# Mutational analysis of a minibinder against a DUF4214 domain-containing protein

The target is a DUF4214 domain-containing protein from an Acidobacteriota bacterium.

Target sequence: MKQIGNGVIVNQGNWQQQLEANKVAFSQAFVQRSRFTTAYPTSMAPATFVDQLFTKVGVTPSATDRNTAIGEFNNAADISDVAARGRALRDVAENASLQQQELNRAFVLMQYFGYLRRDPNGGQDTDYTGYDFWLTKLNQFNGNFINAEMVKAFIESSEYRGRF

Starting binder sequence: DDDFSLERLEERLAEMSGLPPSVVREQFRKLGIEPLFYVDPGRRKFSREAIAFLLAVFRAVVR

The two are predicted to dock like this:
Amino acid sequence: MKQIGNGVIVNQGNWQQQLEANKVAFSQAFVQRSRFTTAYPTSMAPATFVDQLFTKVGVTPSATDRNTAIGEFNNAADISDVAARGRALRDVAENASLQQQELNRAFVLMQYFGYLRRDPNGGQDTDYTGYDFWLTKLNQFNGNFINAEMVKAFIESSEYRGRF
Amino acid sequence: DDDFSLERLEERLAEMSGLPPSVVREQFRKLGIEPLFYVDPGRRKFSREAIAFLLAVFRAVVR
Repeated sequence: MKQIGNGVIVNQGNWQQQLEANKVAFSQAFVQRSRFTTAYPTSMAPATFVDQLFTKVGVTPSATDRNTAIGEFNNAADISDVAARGRALRDVAENASLQQQELNRAFVLMQYFGYLRRDPNGGQDTDYTGYDFWLTKLNQFNGNFINAEMVKAFIESSEYRGRF
Repeated sequence: DDDFSLERLEERLAEMSGLPPSVVREQFRKLGIEPLFYVDPGRRKFSREAIAFLLAVFRAVVR
């Protein structure tokens, strides 16, 4: 029937390798942008840089997670190394206590944009109450949107069906 | 119609990060984020993970 994605196929690991490579390149470019270097000067000591990143994203890291992020600088030529700063940023951004929350936030957002073609606080909504309901439910089911019946609810909604 | 969800997401992330929308659009391309209207689970999963990554990274520079 239809080919799933042009070169991207779920459960073959190909898209995961592509995403990994893209994240590496993105992170190296991102830590060089002026907004980032203004907030996190390249002269910062690695421990200070990592601690401020964790604080800013609202994560209290384990000692292991903190040491892993700081350790990204162990083989760097100096503390301003772009690759080391990029790897440390990723360790913080992909921290387990943050990553699941952002995956759930992204998923709920995609349902509103994909099925309803609006912001969560637009159309039939006047605030984020509906978004927060689904986010809470998805979190309750540990991100299992099938068990939360989220996609079914969006597809069965009168708003979605009214588009057709 | 087919561009609405991607354009809207770009605008939202630009607001969160304080970056120009054109910069966010280029990052979408580099990360391989596709329009959200696809029903294909594989393409949606890839985009979800990339969007979640961007949300987490932009949180580091949002006030």

All complexes are computer models, and the binding outcomes drawn from them are predictions rather than measurements.

## R8F, S47I, I51E and L54F

For this variant, the predicted strength of binding shrinks sharply, and the starting design remains the parent. In the parent, binder Arg8 forms a salt bridge with target Asp119, while Ser47 has no stable contact. Binder Ile51 rests on target Ala106 and Met110, and binder Leu54 on target Phe26. The variant cannot be placed reliably. A charge at the nonpolar Ile51 site is a plausible cause, but no mutation is isolated.

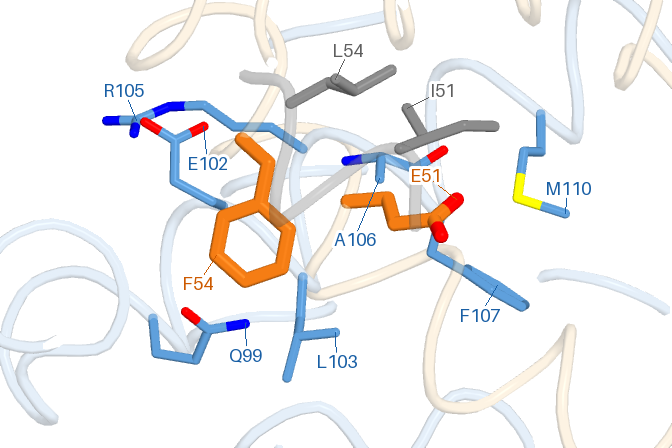
L54F and I51E superposed on the parent near target Leu103, Ala106 and Met110, with old side chains gray, new ones orange and target residues blue. Dashes in these pictures mark polar contacts in a single prediction; the description keeps to bonds found in a majority of the models.

## R8E and F53M

The predicted outcome is a large loss of affinity, with no dependable binding geometry. R8E puts an acid where the binder paired with target Asp119. F53M removes a ring that lies against target Lys23, Phe26, Arg90 and Glu94. Charge repulsion, poorer packing or both could be responsible.

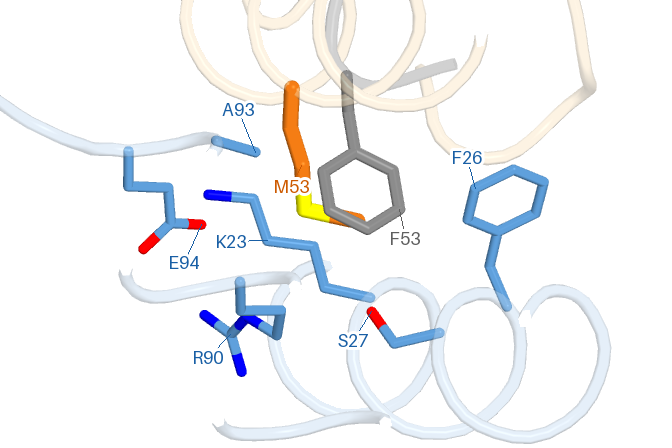
F53M among target Lys23, Phe26, Arg90 and Glu94.

## R43V and F53L

This variant is expected to lose affinity for the target, and its position in the complex is uncertain. Binder Arg43 has no persistent target contact, so suspicion falls on Phe53. Leucine is hydrophobic but may not replace a flat ring beside target Phe26, although an indirect effect of R43V remains possible.

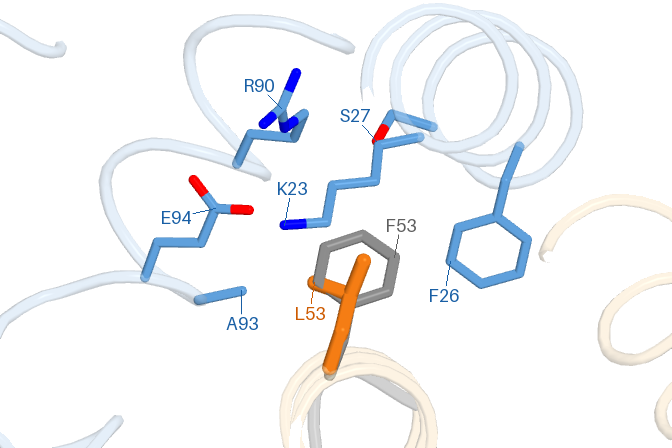
F53L with target Lys23, Phe26, Arg90 and Glu94.

## V57R

For the V57R variant, modeled binding weakens greatly. Binder Val57, in the third helix, sits against target Phe26 and Phe30. Arginine yields no reliable complex, probably because a long, charged side chain fits poorly into this aromatic patch.

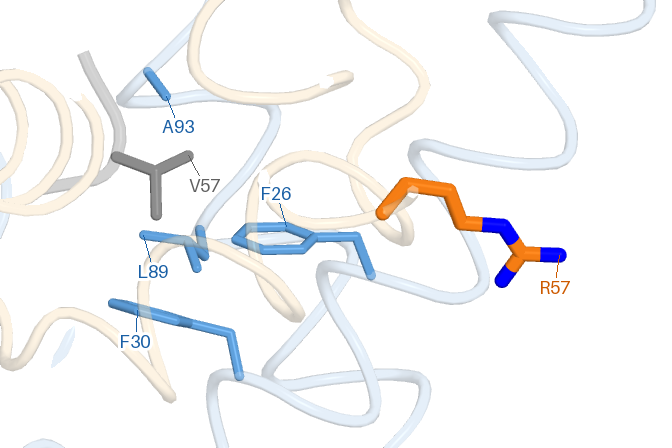
V57R overlaid on the parent complex, with target Phe26, Phe30, Leu89 and Ala93.

## L19N

The prediction for L19N is a loss of affinity. Binder Leu19 lies in a loop and only grazes target Arg33 and Arg35, yet the asparagine variant has no well-defined placement. Such light contacts do not explain the result.

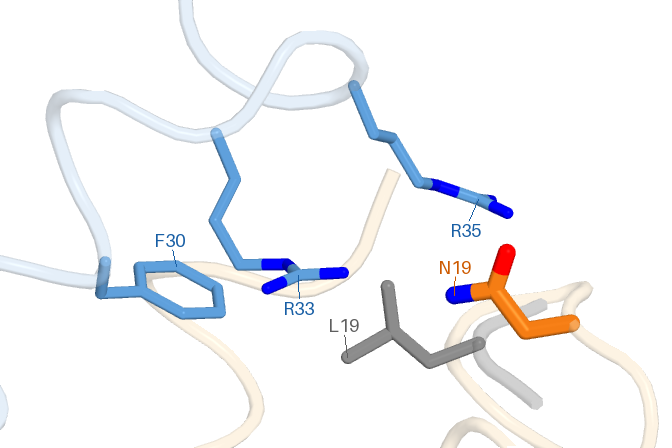
L19N superposed on the parent, near target Phe30, Arg33 and Arg35.

## Q27S and V57H

This variant is predicted to lose much of its affinity, and its docking is unresolved. Binder Gln27 and Val57 both touch target Phe26 in the parent. Histidine, like arginine, is larger and more polar than valine, which points toward position 57 without excluding a contribution from Q27S.

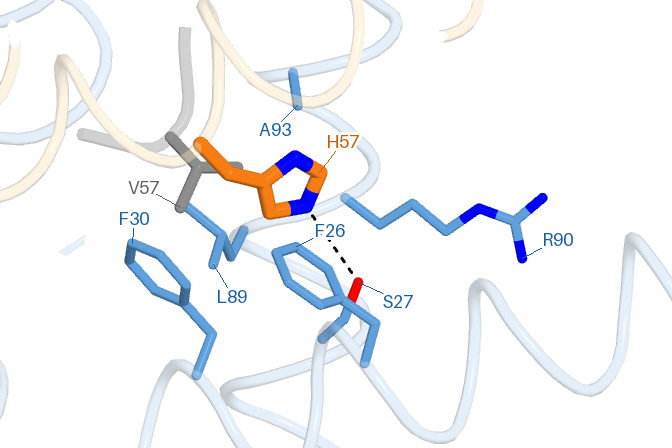
V57H beside target Phe26, Phe30, Leu89 and Ala93.

## R12K and R59K

For this variant, the computed strength of binding persists, and the parent is retained. Binder Lys12 keeps the arginine's hydrogen bond to target Tyr128 and adds packing on Phe113, a salt bridge to Asp119 and a hydrogen bond to Asn121. Binder Lys59 preserves the salt bridge to target Glu102 without the close approach to the like-charged Arg105. These apparently favorable changes bring no net benefit.

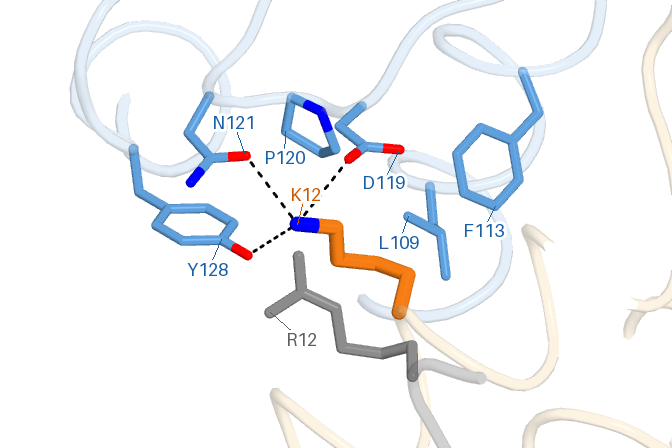
R12K with target Phe113, Asp119, Asn121 and Tyr128.

## K45F

The predicted outcome for K45F is reduced affinity. Binder Lys45, in the third helix, lies against target Trp15. Phenylalanine might seem a natural partner for tryptophan, but the model finds no convincing arrangement. The site may suit a flexible, polar side chain better than a rigid ring.

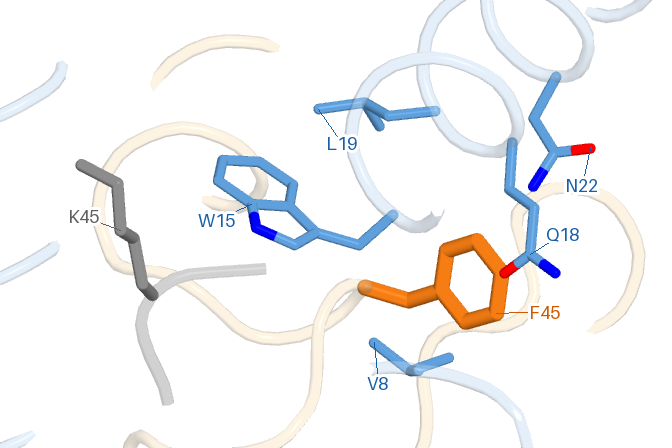
K45F overlaid on the parent complex, near target Trp15, Gln18 and Leu19.

## Q27S and V61I

This variant is expected to gain substantial affinity and becomes the parent. Binder Ser27 still touches target Phe26. Binder Ile61 keeps the valine's packing on target Phe30, Arg35 and Phe36, along with its backbone hydrogen bond to Arg35. Elsewhere, binder Lys30, Leu31 and Arg44 gain contact with target Phe26, Lys23 and Met110, respectively, while binder Val57 loses Phe26.

The smaller serine may let the second helix settle closer, and isoleucine may fill its site better, but their effects cannot be separated. The presence of Q27S here further implicates histidine in the Q27S/V57H result.

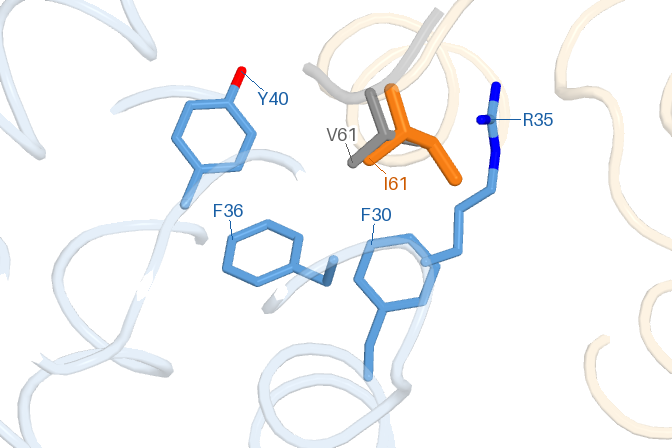
V61I among target Phe30, Arg35, Phe36 and Tyr40.

## S5L

For the S5L variant, predicted binding holds steady, and the mutation is not kept. Leucine touches target Phe113, as serine does in the parent's first helix. Binder Phe37 gains contact with target Gly114, while binder Arg44 and Arg48 lose Met110. Extra hydrophobic bulk here appears to offer little.

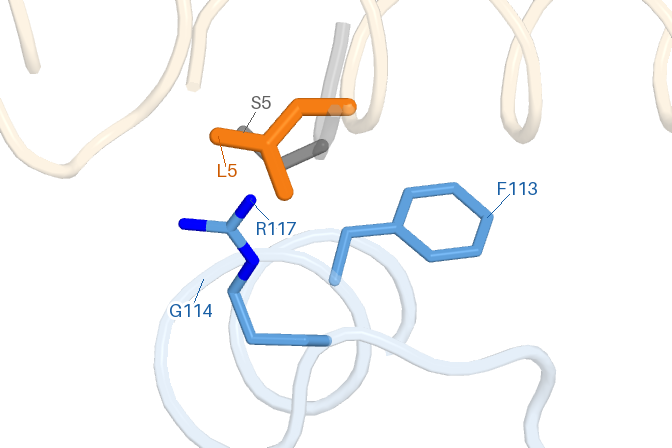
S5L next to target Phe113, Gly114 and Arg117.

## S17D, A50S, A52D and R59K

The computed outcome is a steep drop in affinity, with no trustworthy complex. In the parent, the backbone of binder Ser17 hydrogen-bonds to target Arg35, binder Ala50 brushes target Leu19, and binder Arg59 pairs with target Glu102. Binder Ala52 sits against target Glu102 and Leu103, where aspartate would probably be repelled or poorly hydrated. R59K, tolerated earlier alongside R12K, is a less likely cause, but no single mutation can be blamed.

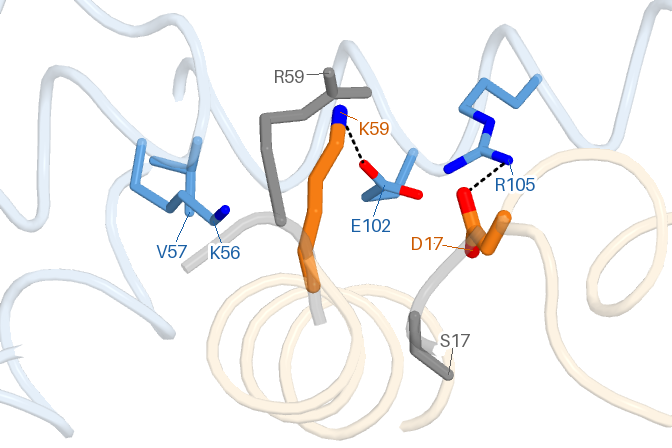
R59K and S17D, with target Lys56, Val57, Glu102 and Arg105 drawn.

## L9Y and I51R

This variant is predicted to bind far more weakly and cannot be positioned with confidence. Binder Leu9 contacts target Phe113 in the parent, and tyrosine may crowd that site. I51R, like I51E, brings a charge to target Ala106 and Met110. Both results suggest that position 51 should be nonpolar, though neither tests it alone.

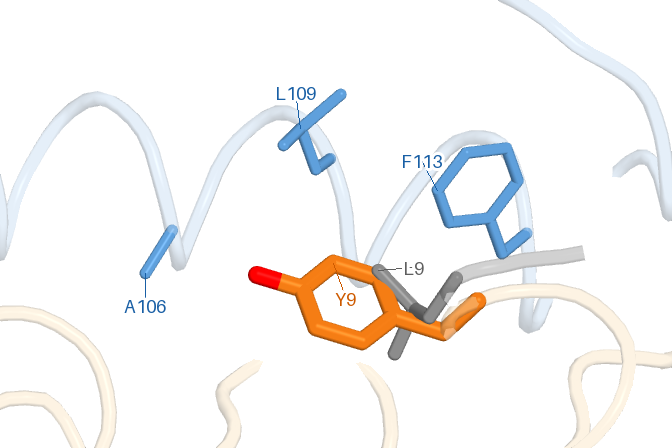
L9Y superposed on the parent, near target Ala106, Leu109 and Phe113.

## K30I

For the K30I variant, the predicted strength of binding grows, and it becomes the parent. Binder Lys30, in the second helix, touches target Phe26 but brings its positive charge close to Arg33. Isoleucine removes that charge and packs against both Ala25 and Phe26, while binder Glu49 gains contact with target Leu19. Relief of repulsion and a better nonpolar fit probably account for the gain.

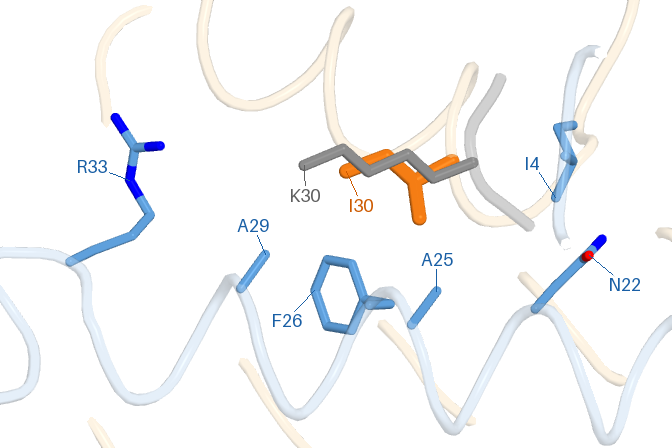
K30I with target Ala25, Phe26, Ala29 and Arg33.

## L19E and I61V

No change in affinity is predicted, and the parent stands. Binder Glu19 retains the leucine's contact with target Arg35 and adds a salt bridge, which asparagine could not supply. Binder Val61 keeps target Phe30 and the backbone hydrogen bond to Arg35, but no longer packs on Arg35 or Phe36. The salt bridge may offset the lost packing, or both changes may matter little.

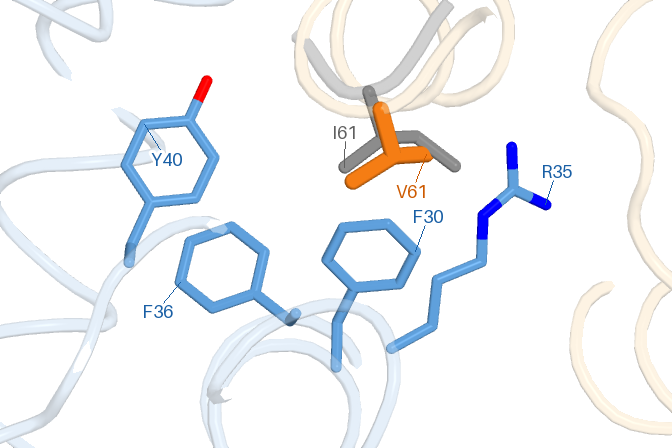
I61V beside target Phe30, Arg35 and Phe36.

## K45R, A52L, A60V and R63M

This variant is expected to match the parent's affinity and is not carried forward. Binder Leu52 adds target Gln99 to the alanine's contacts. Binder Val60 keeps its backbone hydrogen bond to target Tyr40 and now packs against Phe36, Tyr40, Leu53, Val57 and Leu89. However, binder Arg45 gives up target Trp15, and binder Ser5, Leu9 and Arg12 lose interactions with target Phe113. Binder residue 63 stays peripheral. The gains and losses may cancel.

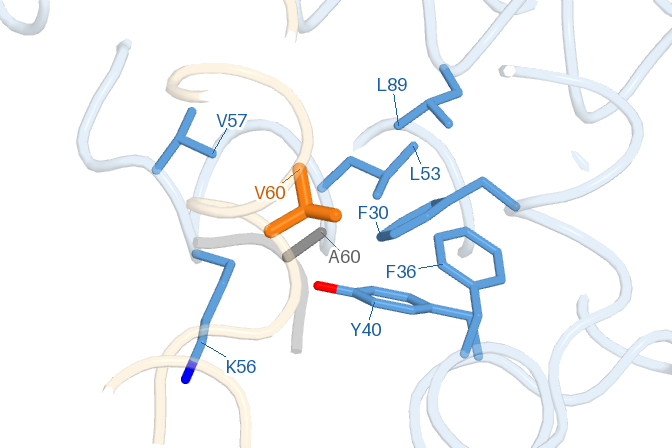
A60V among target Phe36, Tyr40, Leu53, Val57 and Leu89.

## F37A

For the F37A variant, modeled binding is essentially unchanged, and the parent is retained. Binder Phe37 reaches from a loop to target Met110, whereas alanine makes no lasting contact. The ring appears dispensable, as does the hydrogen bond from binder Ser5 to the target Phe113 backbone, which also disappears.

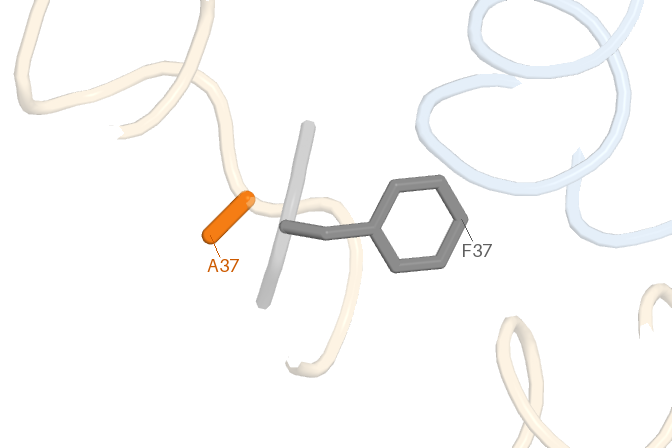
F37A with the parent binder superposed on the variant complex, and no target residue near enough to be drawn.

## E34S and F46W

The predicted outcome is similar affinity, so neither mutation is kept. Binder loop position 34 has no regular target contact with either side chain. Binder Trp46 covers target Trp15, Gln18 and Leu19, just as phenylalanine does, so the larger ring seems to fit without adding much. A new salt bridge between binder Asp2 and target Arg117 brings no evident benefit.

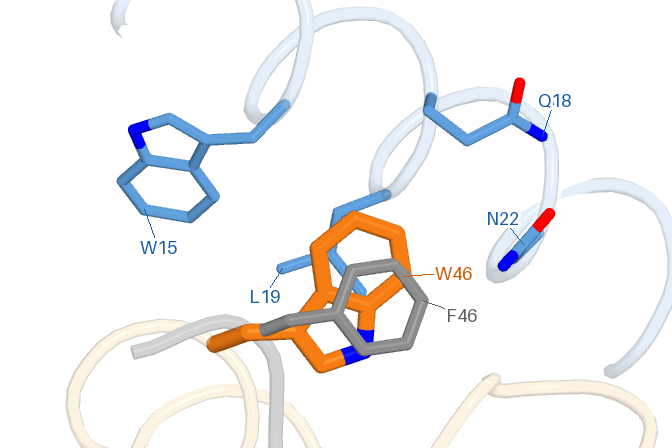
F46W against target Trp15, Gln18, Leu19 and Asn22.

## R12K, K45E, I51V and A52G

This variant is predicted to gain affinity and becomes the parent. Binder Lys12 keeps the arginine's packing on target Phe113 and hydrogen bond to Tyr128, and forms a salt bridge with Asp119 as binder Arg8 loses its own. Binder Glu45 still lies against target Trp15, and binder Val51 against target Ala106 and Met110. Binder Gly52 only skims target Glu102, Leu103 and Ala106. At the first helix, binder Ser5 gains hydrogen bonds to target Arg117 and the Gly114 backbone.

Smaller residues at 51 and 52 may ease the seating of the third helix. No mutation can be credited individually, and R12K gave no gain when paired with R59K.

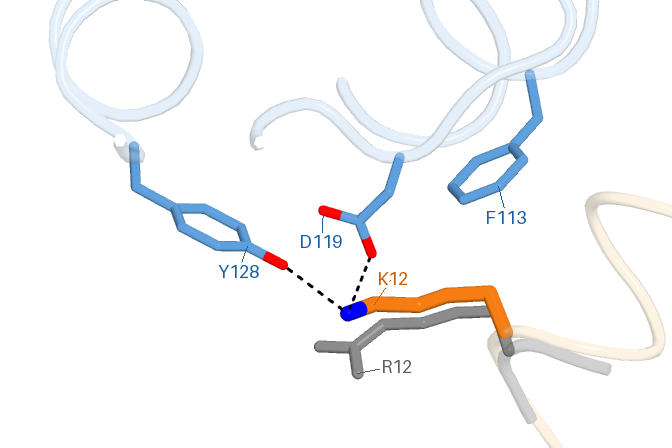
R12K with target Phe113, Asp119 and Tyr128.

## V62K

For the V62K variant, the computed strength of binding stays level, and the parent is retained. Binder residue 62, near the C-terminus, hydrogen-bonds to target Lys56 through its backbone in both designs. This probably explains why the side chain matters little.

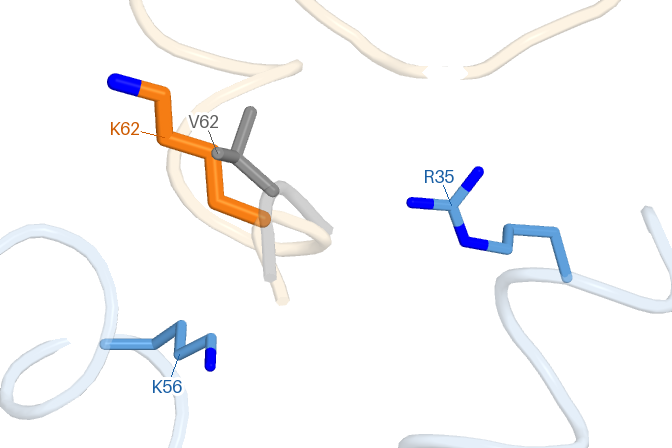
V62K near target Arg35 and Lys56.

## Final design and target preferences

The best design carries R12K, Q27S, K30I, K45E, I51V, A52G and V61I. Its interface is modeled with confidence, and it is predicted to bind far better than the starting design.

Final binder sequence: DDDFSLERLEEKLAEMSGLPPSVVRESFRILGIEPLFYVDPGRREFSREAVGFLLAVFRAIVR

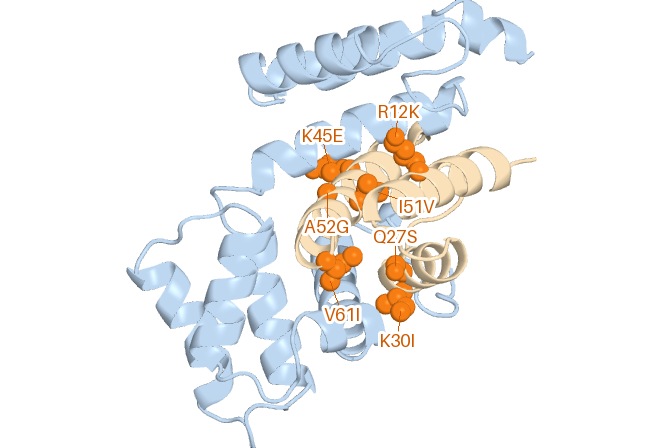
The final complex, with the target pale blue, the binder pale orange and side chains that differ from the start shown as orange spheres.

The predictions favor a nonpolar core, formed mainly by the binder's third helix, over target Phe26, Phe30, Ala106 and Met110. They support a small hydrophobic residue at binder position 57 and, less directly, phenylalanine at 53 and valine or isoleucine at 51. Binder Ile61 covers target Phe30 and Phe36, although valine is tolerated together with Glu19. In the second helix, the models prefer isoleucine to lysine at 30, near target Arg33, and the largest gain pairs Ser27 with Ile61.

Polar contacts border this core. The favored design places a basic residue at binder position 12 for target Asp119 and another at 59 for target Glu102, while binder Arg48 hydrogen-bonds to target Asn104 and the Leu103 backbone. Near target Trp15, binder position 46 accepts either aromatic residue tested, and 45 accepts long side chains of either charge. Binder positions 5, 37 and 62 tolerate the substitutions tried without benefit.

The predictions argue most directly against arginine at binder position 57, phenylalanine at 45 and asparagine at 19. Combined mutations also disfavor histidine at 57, either charge at 51, aspartate at 52 and loss of the ring at 53. Additional contacts alone often leave predicted affinity unchanged, so the models favor matching each side chain's size and charge to the target surface it faces.